The surface this nanobody covered on its target, a DUF4262 domain-containing protein from Sphingomonadales, was a mix of helices and loops, with acidic side chains scattered around hydrophobic ones. Nothing here was measured: the structures and outcomes were all computed.

Target sequence: MSDTETNTDAPLPGPDPQMAKAIVDHVAEHGCAVVNVPDPGVPDRSFSFSVGFEANVGQPEVLVYGLDKDLAQSIINEVFRQCRDENLELGDGQKINNLIDGYECMARMIDDPRARLTHFGLAAWYLREEQGKVLKRACQIAWPDPETRVYPWEKGCGEDIVEWQIGLYPRGGPK

Starting nanobody: QVQLQESGGGLVQAGGSLRLSCAASGNTVSVYTNGWYRQAPGKEREFVAAIEFGSFTKYADSVKGRFTISRDNAKNTVYLQMNSLKPEDTAVYYCASKRPKYWGQGTQVTVSS

Folding the sequences together gives this model.
């Protein structure tokens, strides 16, 4: 399947000029921006994704699913800081501390190009506009079941957590 | 079924303090994400504070620096410490869970000048 046919059923407009300016200005000032996308038809569920990781710290863009949008923003901003200041490299199975107090998180690579396209549209737009590059890498920051401390792909993760935290990465554990 | 019961409301003079408690009972899954809301007469219910996964906290601008939310997971209880109270804080205070969404019945806080 070619990348040129991954989403041809609808127009893919760029952001309106005001949103484009807000994103560019915020990334210029802070190094990255965080965009929250509510799930249609599922009250209180959303995901948040980064803009500017690839451009400014040479790392995959990141996504957090199923947490409060302000907590997700805090998580993504801290991942950016660790990439910038502590040379964090995001790969499948990378453990990350200090994102959620008292818990470890894990990066999981989003290998499906359609999942990247449908979830990271503004990040892909930004990278193309700023550097002429195609966005080819993205990851999801997986958070564990607060009670059992295991991840959605592991035995013992609560079914409510598995269903709420939509995984965009391959089934099973990291490779 | 989850039941949320607020306590600790009352009458207090301006500048005073109160501590509200929200105890969860029944099939309790709510303590991992909880919030406090309030409703003054003639106004819509408004957000006050929330405590999220990993004890991440959020506050309305009008209460930042005066109110502190905290949680005791062993007791399935969320607290709202309210300091430097103002007459504008007069309201019925509601505890709420987010997943699943439940509301307590409310506790009255009245701040006299």
């Amino acid at each position: 399947m070619s990348d040129t046919e991954t989403n041809t059923d609808a127009p893919l407009p760029g952001p309106d000029p005001q949103m484009a300016k807000a994103i560019v200005d915020h990334v210029a000032e802070h190094g990255c921006a965080v965009v929250n996308v509510p799930d249609p038809g599922v009250p209180d569920r959303s995901f948040s994704f980064s803009v500017g990781f690839e451009a400014n710290v040479g790392q995959p863009e990141v996504l957090v699913y199923g947490l409060d949008k302000d907590l997700a923003q805090s998580i993504i901003n801290e991942v950016f800081r660790q990439c910038r200041d502590e040379n964090l490299e995001l790969g499948d199975g990378q453990k990350i501390n200090n994102l959620i107090d008292g818990y470890e998180c894990m990066a999981r690579m989003i290998d499906d190009p359609r999942a990247r396209l449908t979830h990271f549209g503004l990040a892909a737009w930004y990278l193309r506009e700023e550097q002429g590059k195609v966005l080819k890498r993205a990851c999801q920051i997986a958070w564990p079941d607060p009670e059992t401390r295991v991840y959605p792909w592991e035995k013992g993760c609560g079914e409510d957590i598995v269903e709420w935290q939509i995984g965009l990465y391959p089934r099973g554990g990291p490779k | 079924q989850v039941q949320l019961q607020e306590s600790g409301g009352g009458l207090v003079q301006a500048g005073g303090s109160l501590r509200l408690s929200c105890a969860a009972s029944g099939n309790t899954v709510s303590v991992y994400t909880n919030g406090w809301y309030r409703q003054a007469p003639g106004k819509e219910r408004e957000f006050v504070a929330a405590i999220e996964f990993g004890s991440f906290t959020k506050y309305a601008d009008s209460v930042k620096g005066r109110f502190t939310i905290s949680r005791d997971n062993a007791k399935n209880t969320v607290y709202l410490q309210m300091n430097s109270l103002k007459p504008e804080d007069t309201a019925v205070y509601y505890c709420a869970s987010k997943r699943p969404k439940y509301w307590g019945q409310g506790t009255q806080v009245t701040v006299s000048s």

Numbering runs sequentially along each chain, not by an antibody scheme. Each trial edited the current lead, initially the starting nanobody, and was compared with it.

Trial 1 was F53→L in CDR2, where the phenylalanine lay against target I100, Y103, W143 and P146. With this edit, the current lead was predicted to remain by far the better binder. Leucine missed W143, and binder F56 lost target S74. The shorter side chain probably could not span this hydrophobic patch.

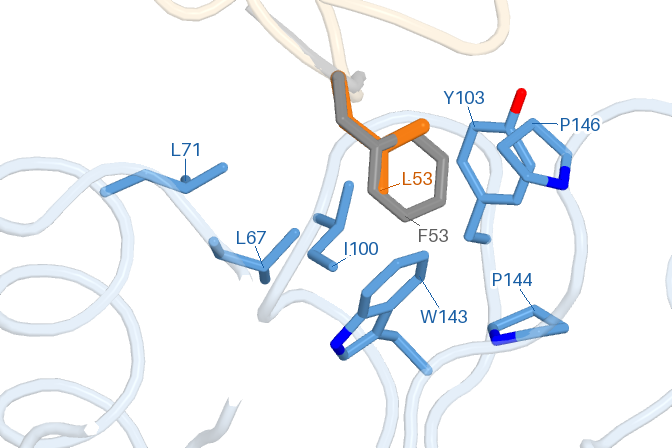
F53→L beside target I100, Y103, W143 and P146, with the old side chain gray, the new one orange and target residues blue. Each close-up shows one of several predicted models, with close polar atoms joined by dashes; the text counts only contacts that most of the models share.

Trial 2, F53→N/G54→A, changed the same phenylalanine and a glycine that grazed target I100, D101 and Y103. When the pair was modeled, the complex was strongly destabilized, and the variant could not be placed reliably. Asparagine may have been too small and polar, or alanine may have strained the loop.

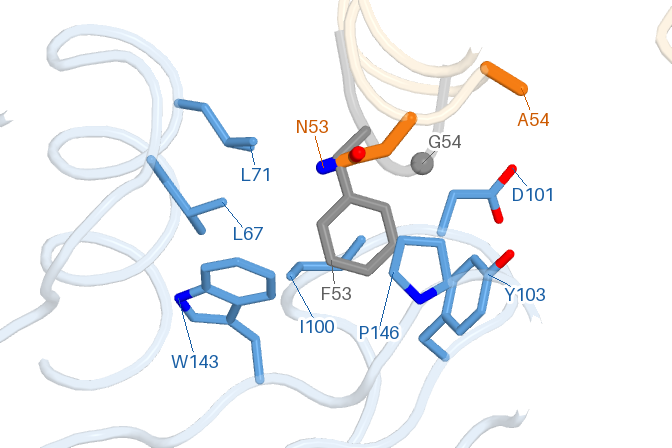
F53→N/G54→A overlaid on the earlier pose, near target I100, D101, Y103 and W143.

Trial 3 made R99→D/K101→R in CDR3, where the arginine rested on target W164 and the lysine brushed D44. This amounted to a large downgrade in predicted binding, with no dependable pose. Adding a carboxylate near an acidic surface was a plausible cause, though the edits were not separated.

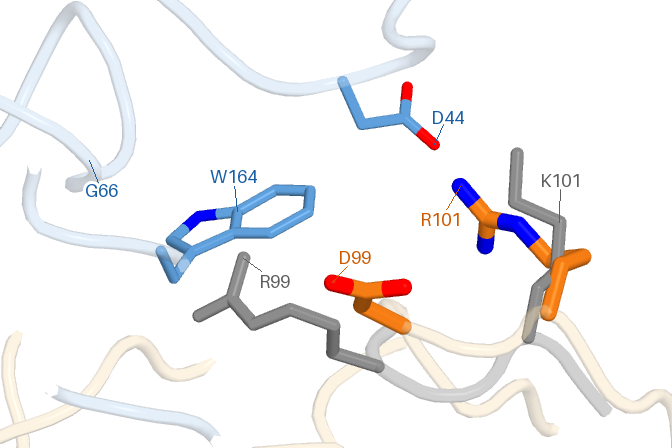
R99→D/K101→R overlaid on the earlier pose, near target D44 and W164.

Trial 4 tried K101→P alone, replacing the lysine that skimmed target D44. The current lead was expected to bind far better. Proline made no lasting contact, but so faint a loss hardly explained the result. It may have distorted CDR3.

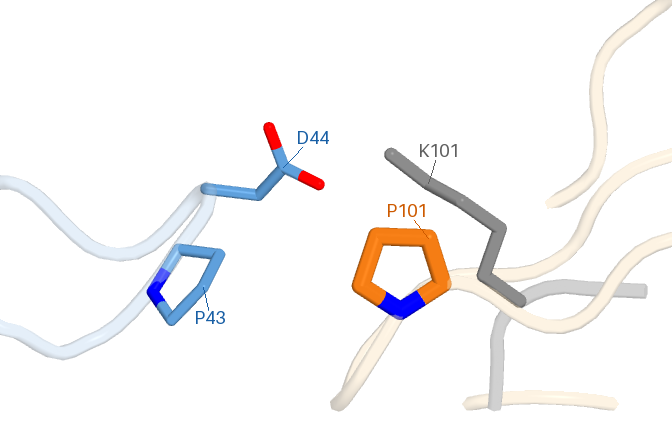
K101→P beside target P43 and D44.

Trial 5 was T28→R/F56→Y. The CDR1 threonine had no consistent partner, while the CDR2 phenylalanine lay along target D70, L71 and S74. Modeling showed a stabilized complex, and this variant became the current lead. R28 formed salt bridges with target D145, E147 and D160, while Y56 kept D70 and L71. Binder S30 gained a hydrogen bond to E147, and F53 traded target Y103 for L67. Engaging the acidic cluster looked like the main benefit, although neither edit was tested alone.

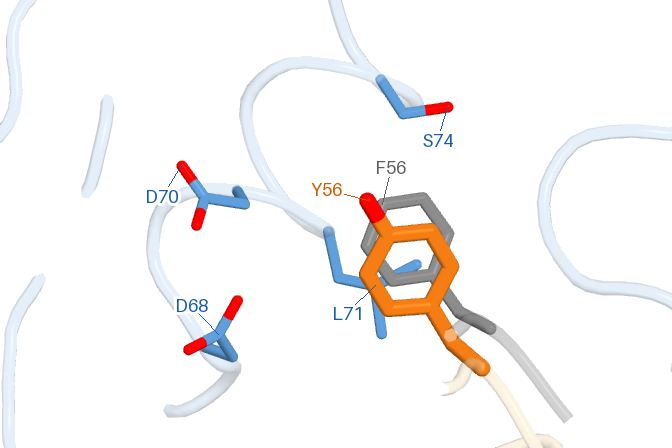
F56→Y beside target D68, D70, L71 and S74.

Trial 6, Y32→T, replaced a CDR1 tyrosine that leaned on target D160. It was a major downgrade to predicted binding and left the pose uncertain. Threonine was probably too short to stand in for the ring.

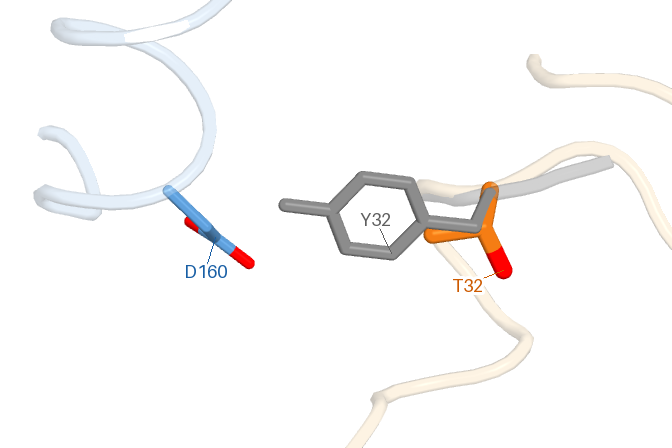
Y32→T overlaid on the earlier pose, near target D160.

Trial 7 was S30→D, at the serine hydrogen-bonded to target E147. The current lead stayed far ahead in predicted binding, and no trustworthy pose emerged. An aspartate facing a glutamate would likely have turned attraction into repulsion.

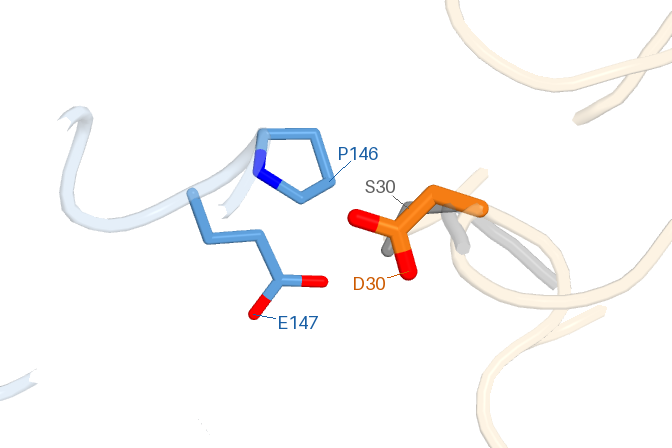
S30→D overlaid on the earlier pose, near target P146 and E147.

Trial 8 tried F53→W, where the ring now touched target L67, I100, W143 and P146. The modeled complex was essentially unaffected, so phenylalanine stayed. Tryptophan kept those partners, added Y103 and P144, and hydrogen-bonded to the P144 backbone. The patch apparently had room for it, but the extra contacts brought no clear gain.

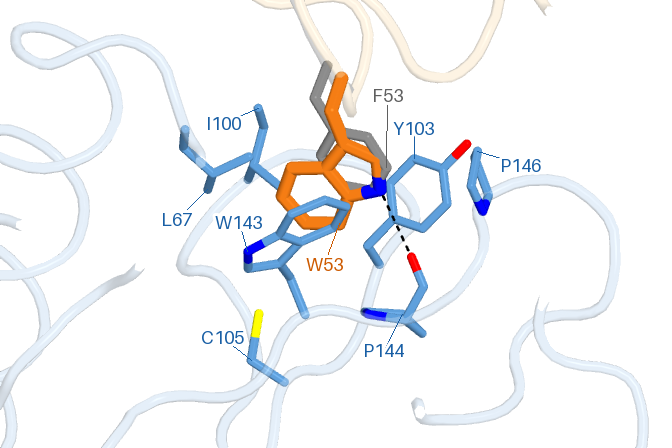
F53→W among target L67, I100, Y103, W143, P144 and P146.

Trial 9 was E52→H/K98→Y. The CDR2 glutamate sat against target D68 despite their like charges, and the CDR3 lysine touched D44 and salt-bridged D68. Predicted binding took a steep downgrade. H52 still touched D68 and Y98 still touched D44, but the salt bridge was gone. Relieving the apparent repulsion did not make up for whatever the pair cost.

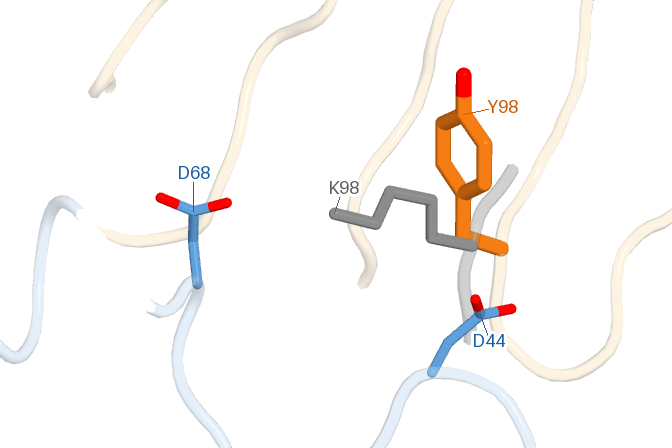
K98→Y near target D44 and D68.

Trial 10 made V31→F/Y32→W in CDR1, where valine touched target P146 and I161 and tyrosine touched D160. The variant was predicted to outperform the current lead and took its place. F31 reached target L67, W143, I161 and W164, while W32 hydrogen-bonded to D160 and lay against W164. Binder S30 picked up P146, and F53 picked up Y103 and P144. The larger rings together probably covered the hydrophobic surface more fully. Binder K98 lost both D44 and D68, so its salt bridge was dispensable in this design.

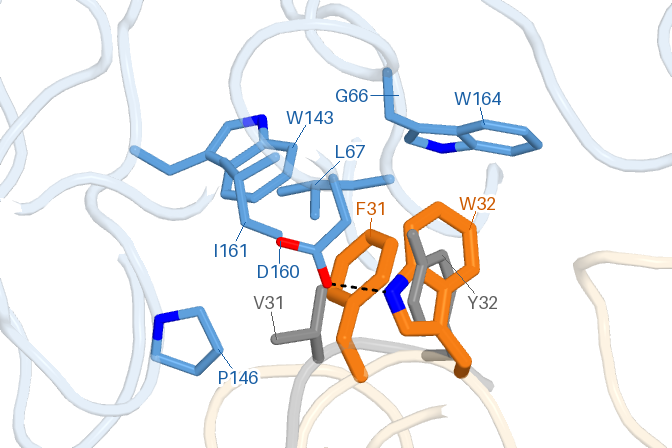
V31→F/Y32→W among target L67, W143, P146, D160, I161 and W164.

Trial 11 was R28→K/K98→R. The arginine bridged target D145, E147 and D160, whereas the lysine only skirted P43 and D44. Once modeled, the complex was greatly destabilized. K28 held only E147, and CDR1 loosened: S30 lost P146, F31 lost L67, and W32 lost its hydrogen bond to D160. Target D44 gained a salt bridge from R98 and a contact from R99, to no net benefit. Lysine's compact amine probably could not span the acids as arginine's broad guanidinium had.

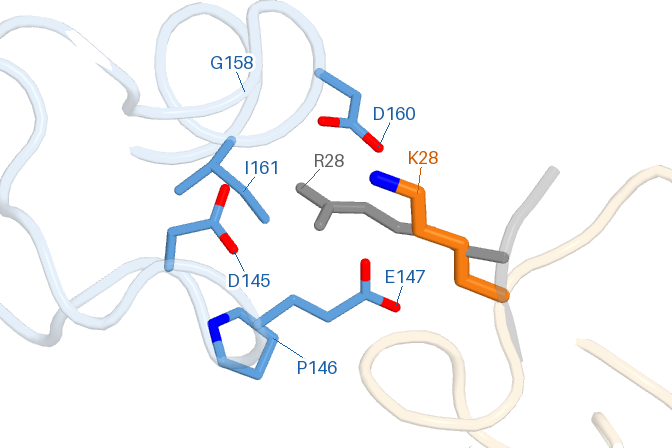
R28→K near target D145, E147 and D160.

Trial 12, F53→M, replaced the ring then contacting target L67, I100, Y103, W143, P144 and P146. It proved an upgrade to predicted binding and became the current lead. Methionine kept all those partners except L67, while binder F31 gained P146 and R99 gained D160. A long, flexible side chain may have let its neighbors settle while still reaching W143, as phenylalanine and tryptophan had and leucine had not.

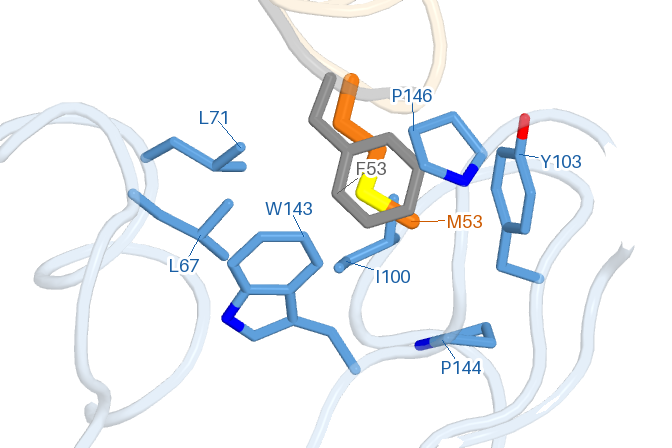
F53→M among target L67, I100, Y103, W143, P144 and P146.

Trial 13 was E52→D/K58→L in CDR2. The glutamate lay against target D68, and the lysine formed salt bridges with D68 and D70. The current lead remained much the stronger predicted binder. L58 found no stable partner, D52 kept a like charge near D68, and binder W32 and R99 both lost D160. Removing the lysine plausibly left neighboring acids uncompensated.

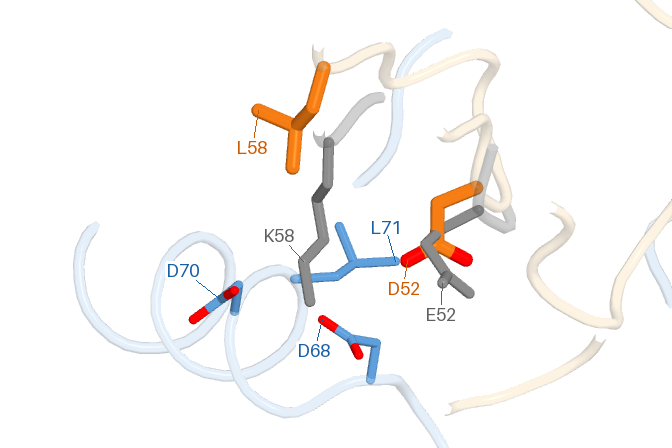
E52→D/K58→L near target D68, D70 and L71.

Trial 14 tried Y56→W/R99→F. The tyrosine covered target D70 and L71, and the arginine touched D160 and W164, hydrogen-bonded to the D160 backbone and salt-bridged E163. In the model, the complex was destabilized. W56 kept the same partners, though binder K58 no longer pressed against D70. F99 touched target V42 and W164 but could not supply arginine's polar bonds, a likely part of the cost.

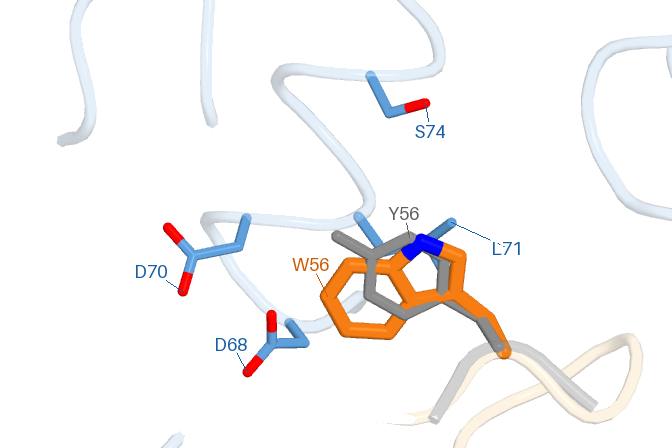
Y56→W beside target D68, D70, L71 and S74.

Trial 15 was R28→Y/Y56→I, changing the arginine at target D145, E147 and D160 and the tyrosine on D70 and L71. This was a severe downgrade to predicted binding, without a credible pose. Losing the charge at the acidic cluster could have explained it, but so could losing the flat ring at 56.

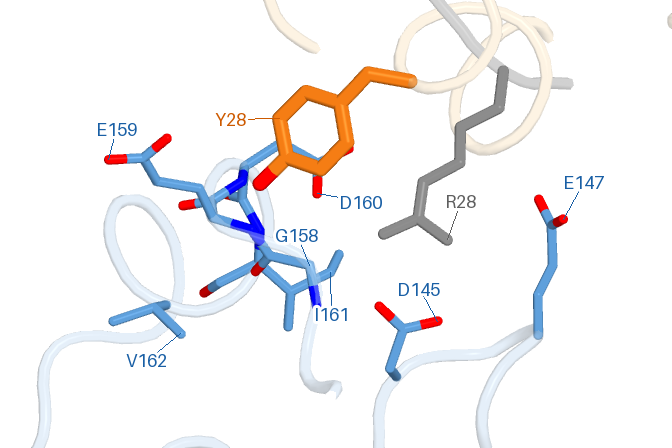
R28→Y overlaid on the earlier pose, near target D145, E147 and D160.

Trial 16, E52→V/K58→F, returned to the glutamate beside target D68 and the lysine bridging D68 and D70. The current lead was again expected to bind far better. V52 touched D68 and F58 touched D70, and binder K98 regained its D68 salt bridge, but Y56 lost D70 and R99 lost some contact with D160. Hydrophobic contact seemed a poor substitute for charge pairing here.

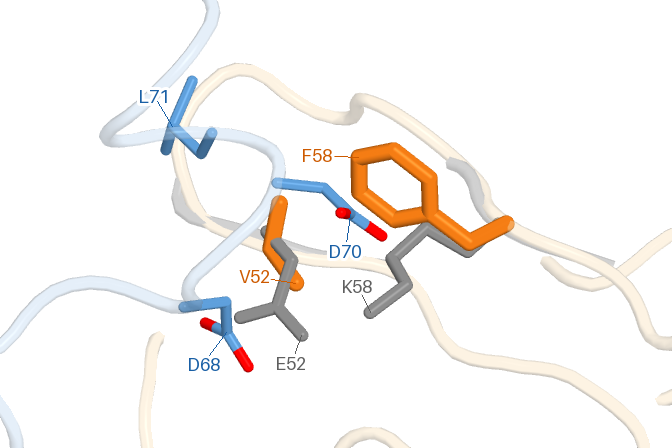
E52→V/K58→F near target D68, D70 and L71.

Trial 17 was S30→K/F31→L. The serine hydrogen-bonded to target E147, and the phenylalanine contacted L67, W143, P146, I161 and W164. The modeled complex was less stable. K30 formed a salt bridge with E147, but L31 retained only P146, and binder W32 shifted its packing from D160 to I161. The lost hydrophobic coverage probably outweighed the new charge pair.

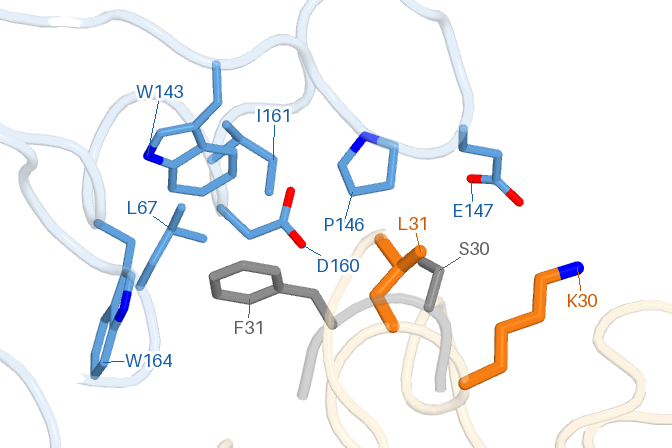
S30→K/F31→L near target L67, W143, P146, E147, I161 and W164.

The best design overall came from trial 12 and carried T28→R/V31→F/Y32→W/F53→M/F56→Y. It was predicted to bind far better than the start, with a confidently modeled interface.

Final nanobody: QVQLQESGGGLVQAGGSLRLSCAASGNRVSFWTNGWYRQAPGKEREFVAAIEMGSYTKYADSVKGRFTISRDNAKNTVYLQMNSLKPEDTAVYYCASKRPKYWGQGTQVTVSS

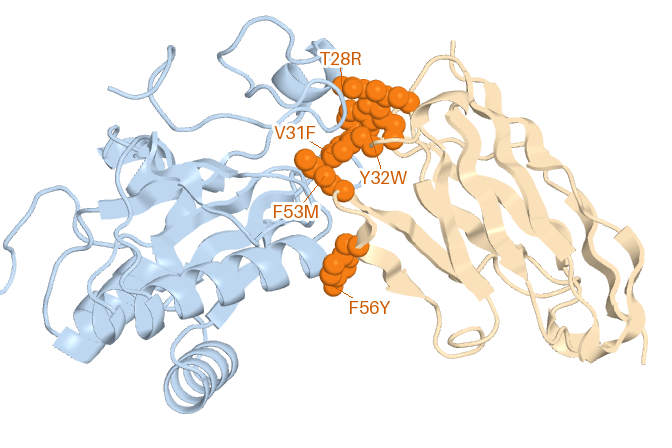
The final complex, with the target pale blue, the binder pale orange and the side chains that differ from the start as orange spheres.

The predictions favored a hydrophobic center ringed by positive charge. At the center, that meant phenylalanine at binder position 31 against target L67, W143, P146, I161 and W164, tryptophan at 32 against D160 and W164, and a long hydrophobe at 53, preferably methionine, reaching from I100 to W143. An aromatic ring at 56 covered D70 and L71.

Around the rim, they favored binder R28 for target D145, E147 and D160, S30 for E147, K58 for D68 and D70, R99 for D160 and E163, and K101 for D44. Several of these preferences rested on paired edits, and E52 was never changed alone, so whether its closeness to target D68 helped or hurt stayed unresolved. The changes to avoid were new acids facing the target's acids, shorter side chains at 31, 32 or 53, proline at 101, and neutral replacements for the charges at 28, 58 and 99.